Mutating a minibinder against a Paenibacillus protein

The target is a copper amine oxidase-like N-terminal domain-containing protein from Paenibacillus, possibly just one domain of it: MKSRKWIVPALSLSLLFPAASGFAAETTADQNPELETKVIQFTIGSDRYMVNGLSETVDTEATVYNNVAYIPLRDLADSMDGATVSYDAATGTTWLDTGLARYEFWDNSSRYRVDNMEMRADAPILSRDGHVLIPASWVADTLDWTLVYENGLVTLYKRY

The starting design is a 63-residue minibinder with two helices: NEILEILRALNRSATIALVPLKKQLRIIKAVNPDDRGAIEAIEAEIEKLRELPRRIYRAAKAQ

Computed backbone of the complex, before any changes:
Amino acid sequence: MKSRKWIVPALSLSLLFPAASGFAAETTADQNPELETKVIQFTIGSDRYMVNGLSETVDTEATVYNNVAYIPLRDLADSMDGATVSYDAATGTTWLDTGLARYEFWDNSSRYRVDNMEMRADAPILSRDGHVLIPASWVADTLDWTLVYENGLVTLYKRY
Amino acid sequence: NEILEILRALNRSATIALVPLKKQLRIIKAVNPDDRGAIEAIEAEIEKLRELPRRIYRAAKAQ
């Protein structure tokens, strides 16, 4: 009998499509098209960002650090339906609750937790004077957004 | 709301399962990009898991 750290098994959904990699992009024509896409855009060095074309003010600017595009976590969460952020400066702990899952981060660490499961990101979060910045790539990978970075513009979009 | 709590738990399970798969896909593409079989298998699994959160979100907004 072997034991190892459990990688969450996404195993054994009833159907596999091994040969269907090129056909899976079915466009759905639901009766609710305006609810199917959310676009969030941060401009590096700007005190404004956009959510579905509506301009908003950020508390801290998106920035590039060590070749990683960082975006303000609180403004990102405000743009997502039902998400909240809290921060404990004494422990350097950040909580992100998306309403559907809860994430835990620690200052300047690439480790994070989702519920009780410890995970590792490719880059650490940054914490600066009460502002938490998170890699845009983490949002794309972990929260399943599409990331496009061009000319200092970080675009995140998701179809629902 | 009992139904909503069940949907949240199902969505959380699918979302948690997506994280390691998307990370594994990125690593394989960077290290072994010619392993088309592994890439396609992981992409197919990701796409299946992606549909569950999408359906749950749409159902919740339709209320």
């Amino acid at each position: 009998m072997k034991s190892r750290k459990w990688i969450v098994p996404a195993l054994s959904l009833s159907l596999l499509f091994p040969a269907a990699s090129g056909f899976a992009a079915e466009t759905t024509a639901d009766q609710n098209p305006e609810l199917e896409t959310k676009v969030i855009q941060f401009t590096i060095g700007s005190d404004r960002y956009m959510v579905n074309g509506l301009s908003e003010t950020v508390d801290t600017e998106a920035t590039v650090y060590n070749n990683v595009a960082y975006i303000p976590l609180r403004d990102l969460a405000d743009s997502m339906d039902g998400a909240t952020v809290s921060y404990d400066a004494a422990t350097g702990t950040t909580w992100l609750d998306t309403g559907l899952a809860r994430y835990e981060f620690w200052d300047n660490s690439s480790r994070y937790r989702v519920d009780n499961m410890e995970m590792r990101a490719d880059a650490p979060i940054l914490s600066r004077d009460g502002h938490v910045l998170i890699p845009a790539s983490w949002v794309a990978d972990t929260l399943d957004w599409t990331l496009v970075y061009e000319n200092g513009l970080v675009t995140l979009y998701k179809r629902y | 709301n009992e139904i909503l709590e069940i949907l949240r738990a199902l969505n959380r399970s699918a979302t948690i399962a997506l994280v390691p798969l998307k990370k594994q896909l990125r690593i394989i593409k960077a290290v072994n990009p010619d392993d088309r079989g592994a890439i396609e298998a992981i992409e197919a699994e990701i796409e299946k898991l992606r549909e569950l959160p999408r359906r749950i979100y749409r159902a919740a907004k339709a209320q």

The site mixes charge with grease. The target offers the carboxylates of Asp81, Asp115, Asp122 and Asp144 on loops and Asp141 on a helix. Its nonpolar surface includes Leu100 on a loop and Met117 and Met119 on strand, with Arg159 and Tyr160 on a further stretch of strand.

All structures and binding outcomes here are computed, not measured. Each mutant is made from the best design so far, the incumbent, and compared with it. Mutations always refer to the binder.

The R12K+R50K form is predicted to perform worse against the target than the starting design. Both mutations, one in each helix, keep the positive charge but trade arginine's broad guanidinium group for lysine's small amine. Neither design can be placed on the target with confidence, so there are no contacts to explain the difference. The start remains the incumbent.

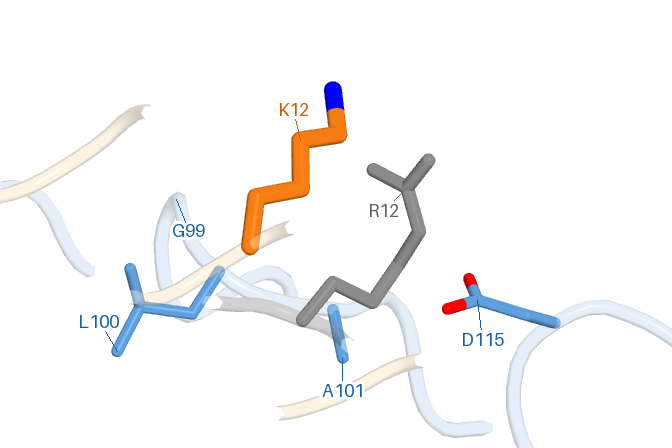
R12K near target Gly99, Leu100, Ala101 and Asp115, with the old side chain gray, the new one orange and the target's residues blue. Here and below, any dashes link polar atoms that lie close in one sampled model; the text counts only contacts that most of the models share.

When N11S+R12M+K22R is introduced, the modelled complex is weaker. These helix 1 mutations shorten a polar side chain, remove one positive charge and reshape another. The binder still has no reliable placement, so the cause stays open, and the mutant is dropped.

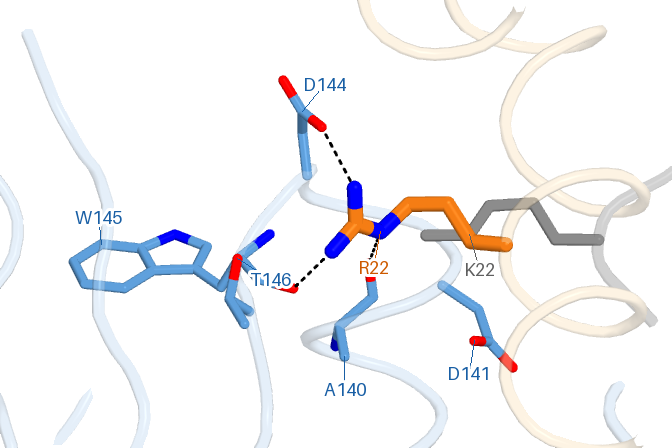
K22R with target Ala140, Asp141, Asp144 and Trp145.

With Q24E+A60S, the binder is predicted to rank above the incumbent, and both mutations are kept. It now takes up a definite position on the target. Yet neither Glu24 in its helix 1 nor Ser60 in its helix 2 touches the target consistently, so their contacts do not explain the gain. The effect may be indirect, and it cannot be assigned to either one.

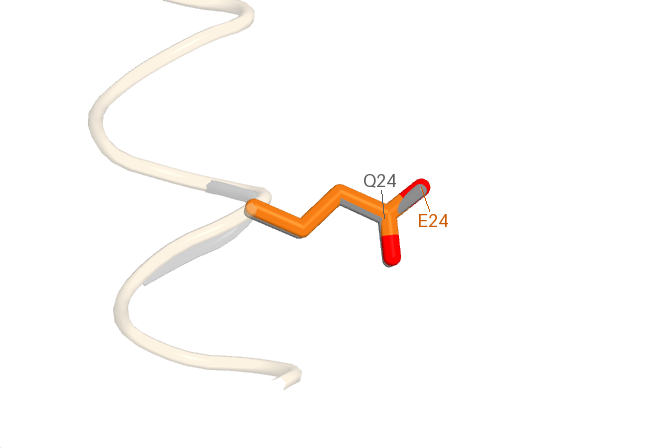
Q24E, with no target residue close enough to be drawn.

In the calculations, R26K+A30I weakens binding greatly, and it is discarded. The incumbent's Arg26, in helix 1, forms salt bridges with target Asp122 and Asp141, while its Ala30 makes no lasting contact. The mutant loses its definite placement. A guanidinium group can span two carboxylates more readily than an amine can, which is a plausible reason, although the bulkier Ile30 could also contribute.

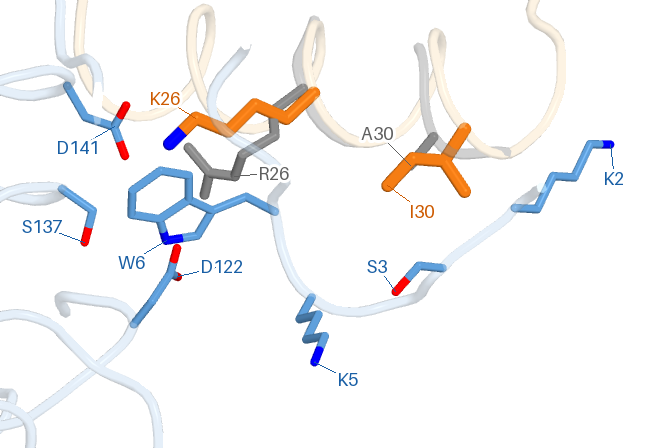
R26K+A30I with target Lys5, Trp6, Asp122 and Asp141.

Set beside the incumbent, L10I+R26K underperforms by a wide predicted margin. Binder Leu10, in helix 1, has no steady partner on the target, whereas Arg26 has its two aspartates, and again the mutant cannot be placed reliably. Two large losses now share R26K. That strengthens the suspicion that charge alone is not enough here, though neither mutant isolates it.

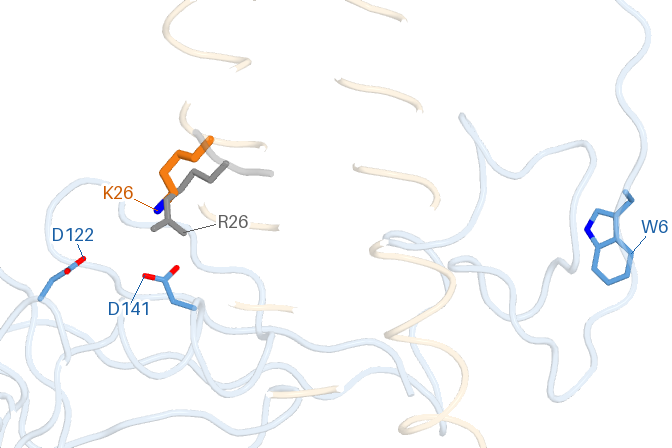
R26K with target Trp6, Asp122 and Asp141.

I'd call R8Y+R12Y+R58Y a heavy loser for predicted binding. In the incumbent's helix 1, Arg8 hydrogen-bonds to the backbone of target Gly99, and Arg12 lies against target Asp115 in a salt bridge. In helix 2, Arg58 bonds to the backbone of target Tyr160. With three tyrosines, no convincing complex emerges. Neutral, rigid rings probably cannot stand in for these long, charged donors, but the blame cannot be divided.

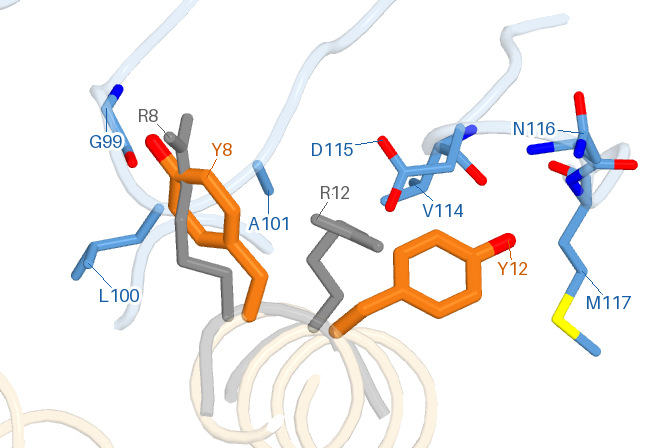
R8Y+R12Y with target Gly99, Leu100, Asp115 and Met117.

Against the target, the N11W+N32L+R54E form is expected to perform far worse than the incumbent. Binder Asn11 rests on target Leu100 and hydrogen-bonds to its backbone. Binder Arg54, in helix 2, bonds to the backbone of target Arg159, while the binder's loop residue Asn32 has no regular contact. The mutant has no dependable placement. Either the bulk of tryptophan or the charge reversal could be responsible.

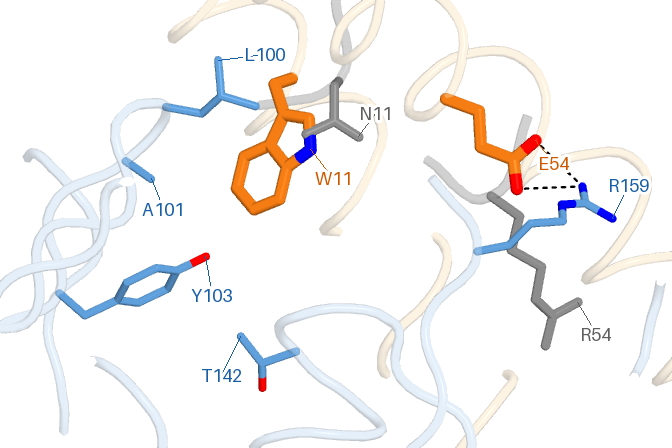
N11W+R54E with target Leu100, Ala101, Tyr103 and Arg159.

Introducing I16W+R26E+A30Y gives a weaker computed complex. Binder Ile16, in helix 1, nestles against target Met117 and Met119, where tryptophan may be too large. Glutamate at binder position 26 would face the two aspartates that arginine attracts, and position 30 gains a ring where there is no stable contact. These remain inferences, because the mutant's position on the target is uncertain.

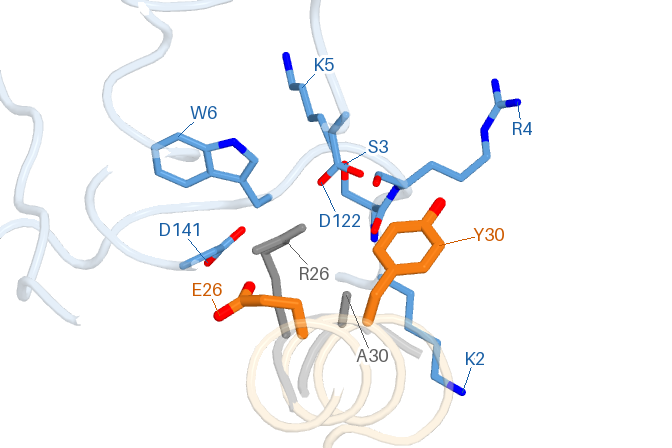
R26E+A30Y with target Lys5, Trp6, Asp122 and Asp141.

With R50N, the binder is predicted to rank far below the incumbent. Its Arg50, in helix 2, lies against target Asp144 and forms a salt bridge with it. With asparagine there, the binder no longer settles in a definite place. Since this is a single mutation, the loss belongs to position 50, and it suggests that a short, neutral amide lacks the reach and charge that this aspartate favors.

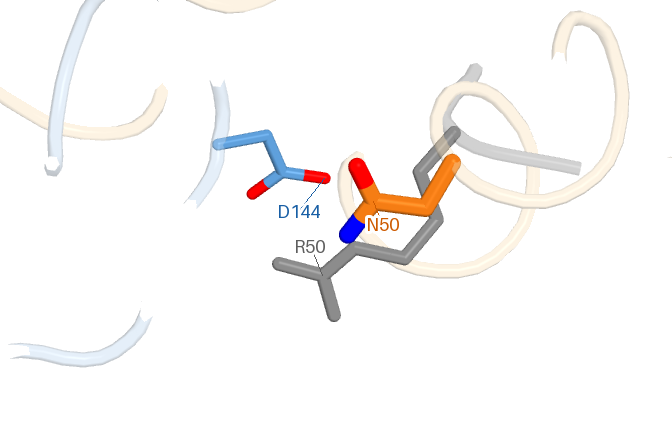
R50N with target Asp144.

K22H+Y57M is predicted to weaken binding, so Q24E+A60S remains the incumbent. Binder Lys22 does several jobs on the target: it hydrogen-bonds to the backbones of Ala140 and Trp145, leans on Asp141 and forms a salt bridge with Asp144. Histidine touches both aspartates and hydrogen-bonds to Asp144, but loses the salt bridge and backbone bonds. In helix 2, binder Tyr57 bonds to target Asp81 and rests on target Tyr160, and methionine keeps neither contact. The binder shifts, and its Arg54 loses the bond to target Arg159. Either mutation could account for the decline.

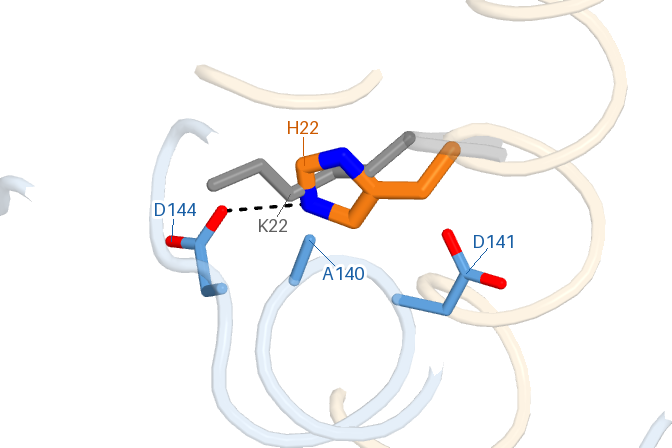
K22H with target Ala140, Asp141 and Asp144.

Compared with the incumbent, R8K comes out ahead in the prediction and is carried forward. Arginine's hydrogen bond to the backbone of target Gly99 gives way to lysine lying against target Leu100. The binder shifts, and its Lys22 gains close contact with target Asp144. Lysine's methylene chain may suit the leucine, or the benefit may come from the overall adjustment.

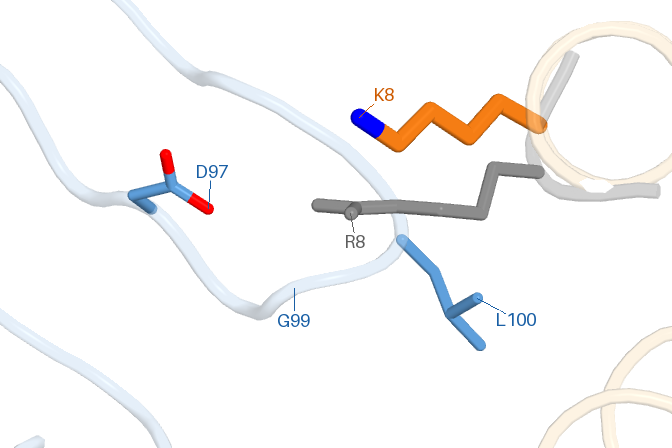
R8K with target Asp97, Gly99 and Leu100.

I'd call L4M+P20F a predicted winner, and it becomes the incumbent. Neither original helix 1 residue holds a contact. Afterwards, binder Met4 only grazes target Gly99 and Leu100, and Phe20 still has no partner. Replacing a proline within a helix may regularize it, and the binder does move. Its Arg12 now meets target Met117, its Tyr57 meets target Leu100, and its Lys22 bonds to the backbone of target Asp141 instead of Trp145. Binder Leu18 and Lys22 stop packing against target Asp144. The gain may come from this reseating, but neither mutation can claim it alone.

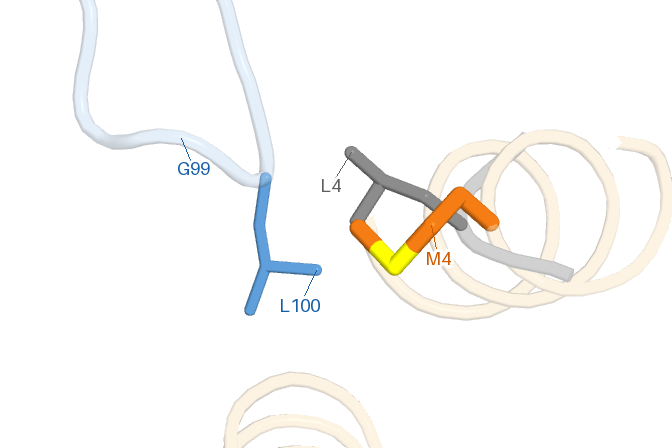
L4M with target Gly99 and Leu100.

The R54E form performs far worse than the incumbent in the modelling. Binder Arg54 now sits near the like charge of target Arg159, so a reversal looks attractive on paper. Glutamate does form a salt bridge with that arginine and packs against it and target Tyr160, while a shift brings binder Thr15 onto target Thr142. These contacts do not explain the loss. An added salt bridge is no guarantee of a better design.

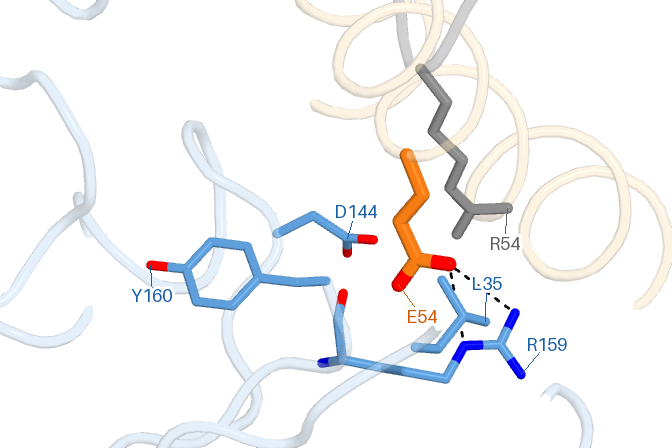
R54E with target Asp144, Arg159 and Tyr160.

When I27G+R54K+R58H is introduced, the predicted complex is tighter, and all three mutations are kept. Position 27, in helix 1, has no steady contact before or after. Binder Lys54 remains near target Arg159, and His58 brushes target Tyr160 as lightly as the arginine it replaces. The binder shifts, and its Asn11 loosens from target Leu100. Nothing in these contacts accounts for the improvement.

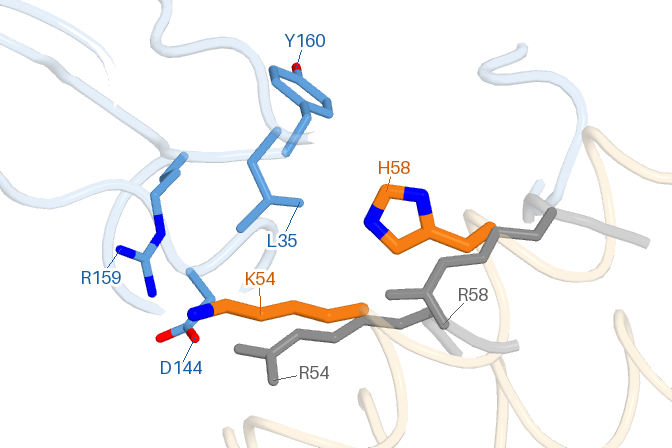
R54K+R58H with target Asp144, Arg159 and Tyr160.

With N11F+E40R+K54R, the binder is expected to rank about level with the incumbent, which stays. Binder Phe11 packs against target Leu100 and Ala101, which asparagine only skims. Arg54 adds contact with target Arg159 while still facing its charge, and position 40, in helix 2, remains unengaged. As the binder shifts, however, its Ser60 loses a contact it has acquired with target Leu100. Gains and losses may cancel.

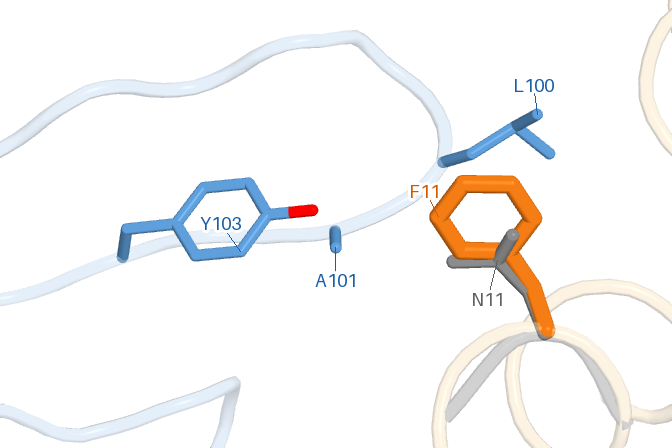
N11F with target Leu100, Ala101 and Tyr103.

V19Y+R36E is computed to weaken binding sharply. Binder Val19, in helix 1, fits against target Met119 and Thr142. Tyrosine keeps the methionine, loses the threonine and hydrogen-bonds to the backbone of target Arg120. Position 36, in helix 2, has no stable contact either way. The shifted binder regains contacts from Asn11 to target Leu100 and from Tyr57 to target Asp81. But its Arg12 leaves target Met117, and its Lys22 and Lys23 lose their bonds to the backbones of target Ala140 and Arg120, respectively. The large ring probably displaces helix 1, though R36E cannot be cleared.

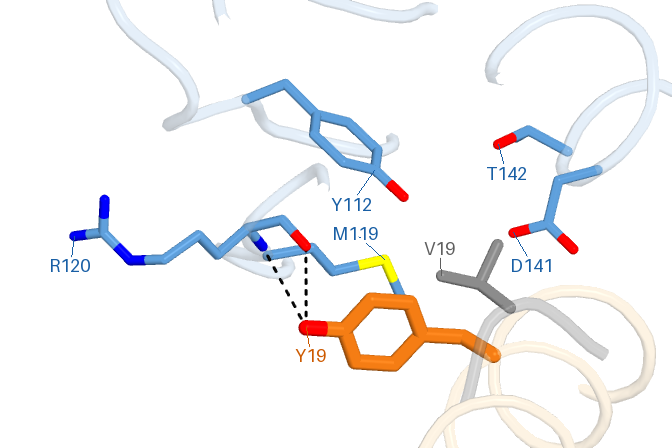
V19Y with target Met119, Arg120 and Thr142.

On its own, K54R roughly matches the incumbent in predicted binding and is not adopted. Both side chains sit near the positive charge of target Arg159, and arginine adds contact with target Tyr160 to no evident benefit. This suggests that R54K alone was not what improved I27G+R54K+R58H.

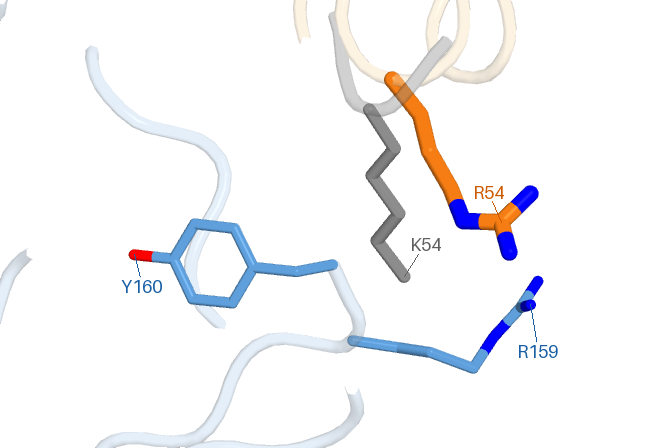
K54R with target Arg159 and Tyr160.

I'd call I16N+R26I+R36Y a loser for predicted binding, and by a long way. Where binder Ile16 packs against target Met117 and Met119, asparagine only grazes target Val114 and Met117. Isoleucine at position 26 gives up both salt bridges, position 36 still has no partner, and the binder adopts a different arrangement on the target. Losing a nonpolar anchor and a charged one together is the likely cause.

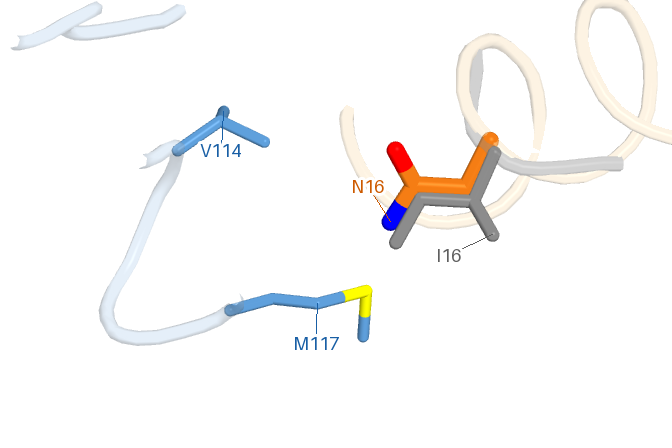
I16N with target Val114 and Met117.

The best design overall therefore carries L4M+R8K+P20F+Q24E+I27G+R54K+R58H+A60S. It has a confidently modelled interface and is predicted to bind far better than the start. Its sequence is: NEIMEILKALNRSATIALVFLKKELRGIKAVNPDDRGAIEAIEAEIEKLRELPKRIYHASKAQ

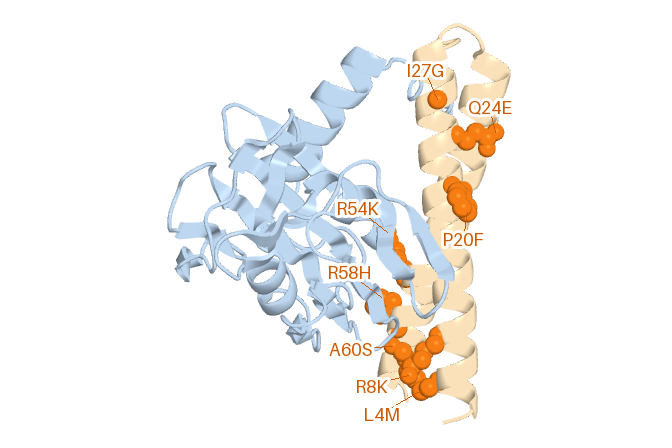
The whole final complex, with the target pale blue, the binder pale orange and the side chains that differ from the start as orange spheres.

The predictions favor long, positive side chains facing this target's aspartates. The cleanest evidence is binder Arg50 against target Asp144. Binder Arg26 bridges target Asp122 and Asp141, binder Lys22 reaches target Asp144 and nearby backbone, and binder Arg12 pairs with target Asp115. Every mutant that alters these three fares worse, even when charge is kept, although each also carries other mutations. Binder Lys23, on the backbone of target Arg120, and Lys61, paired with target Asp81, extend this network but are untested.

Between the charges, the predictions favor modest aliphatic side chains, with binder Ile16 on target Met117 and Met119 and binder Val19 on target Met119 and Thr142. Target Leu100 is covered by binder Lys8, Ile56, Tyr57 and Ser60, with lysine preferred to arginine at position 8. Position 54 takes either lysine or arginine. The predictions argue against glutamate there, despite its salt bridge, and against a short neutral residue at 50. More tentatively, they disfavor large rings at 16 or 19, a polar residue at 16, and any replacement of Arg26.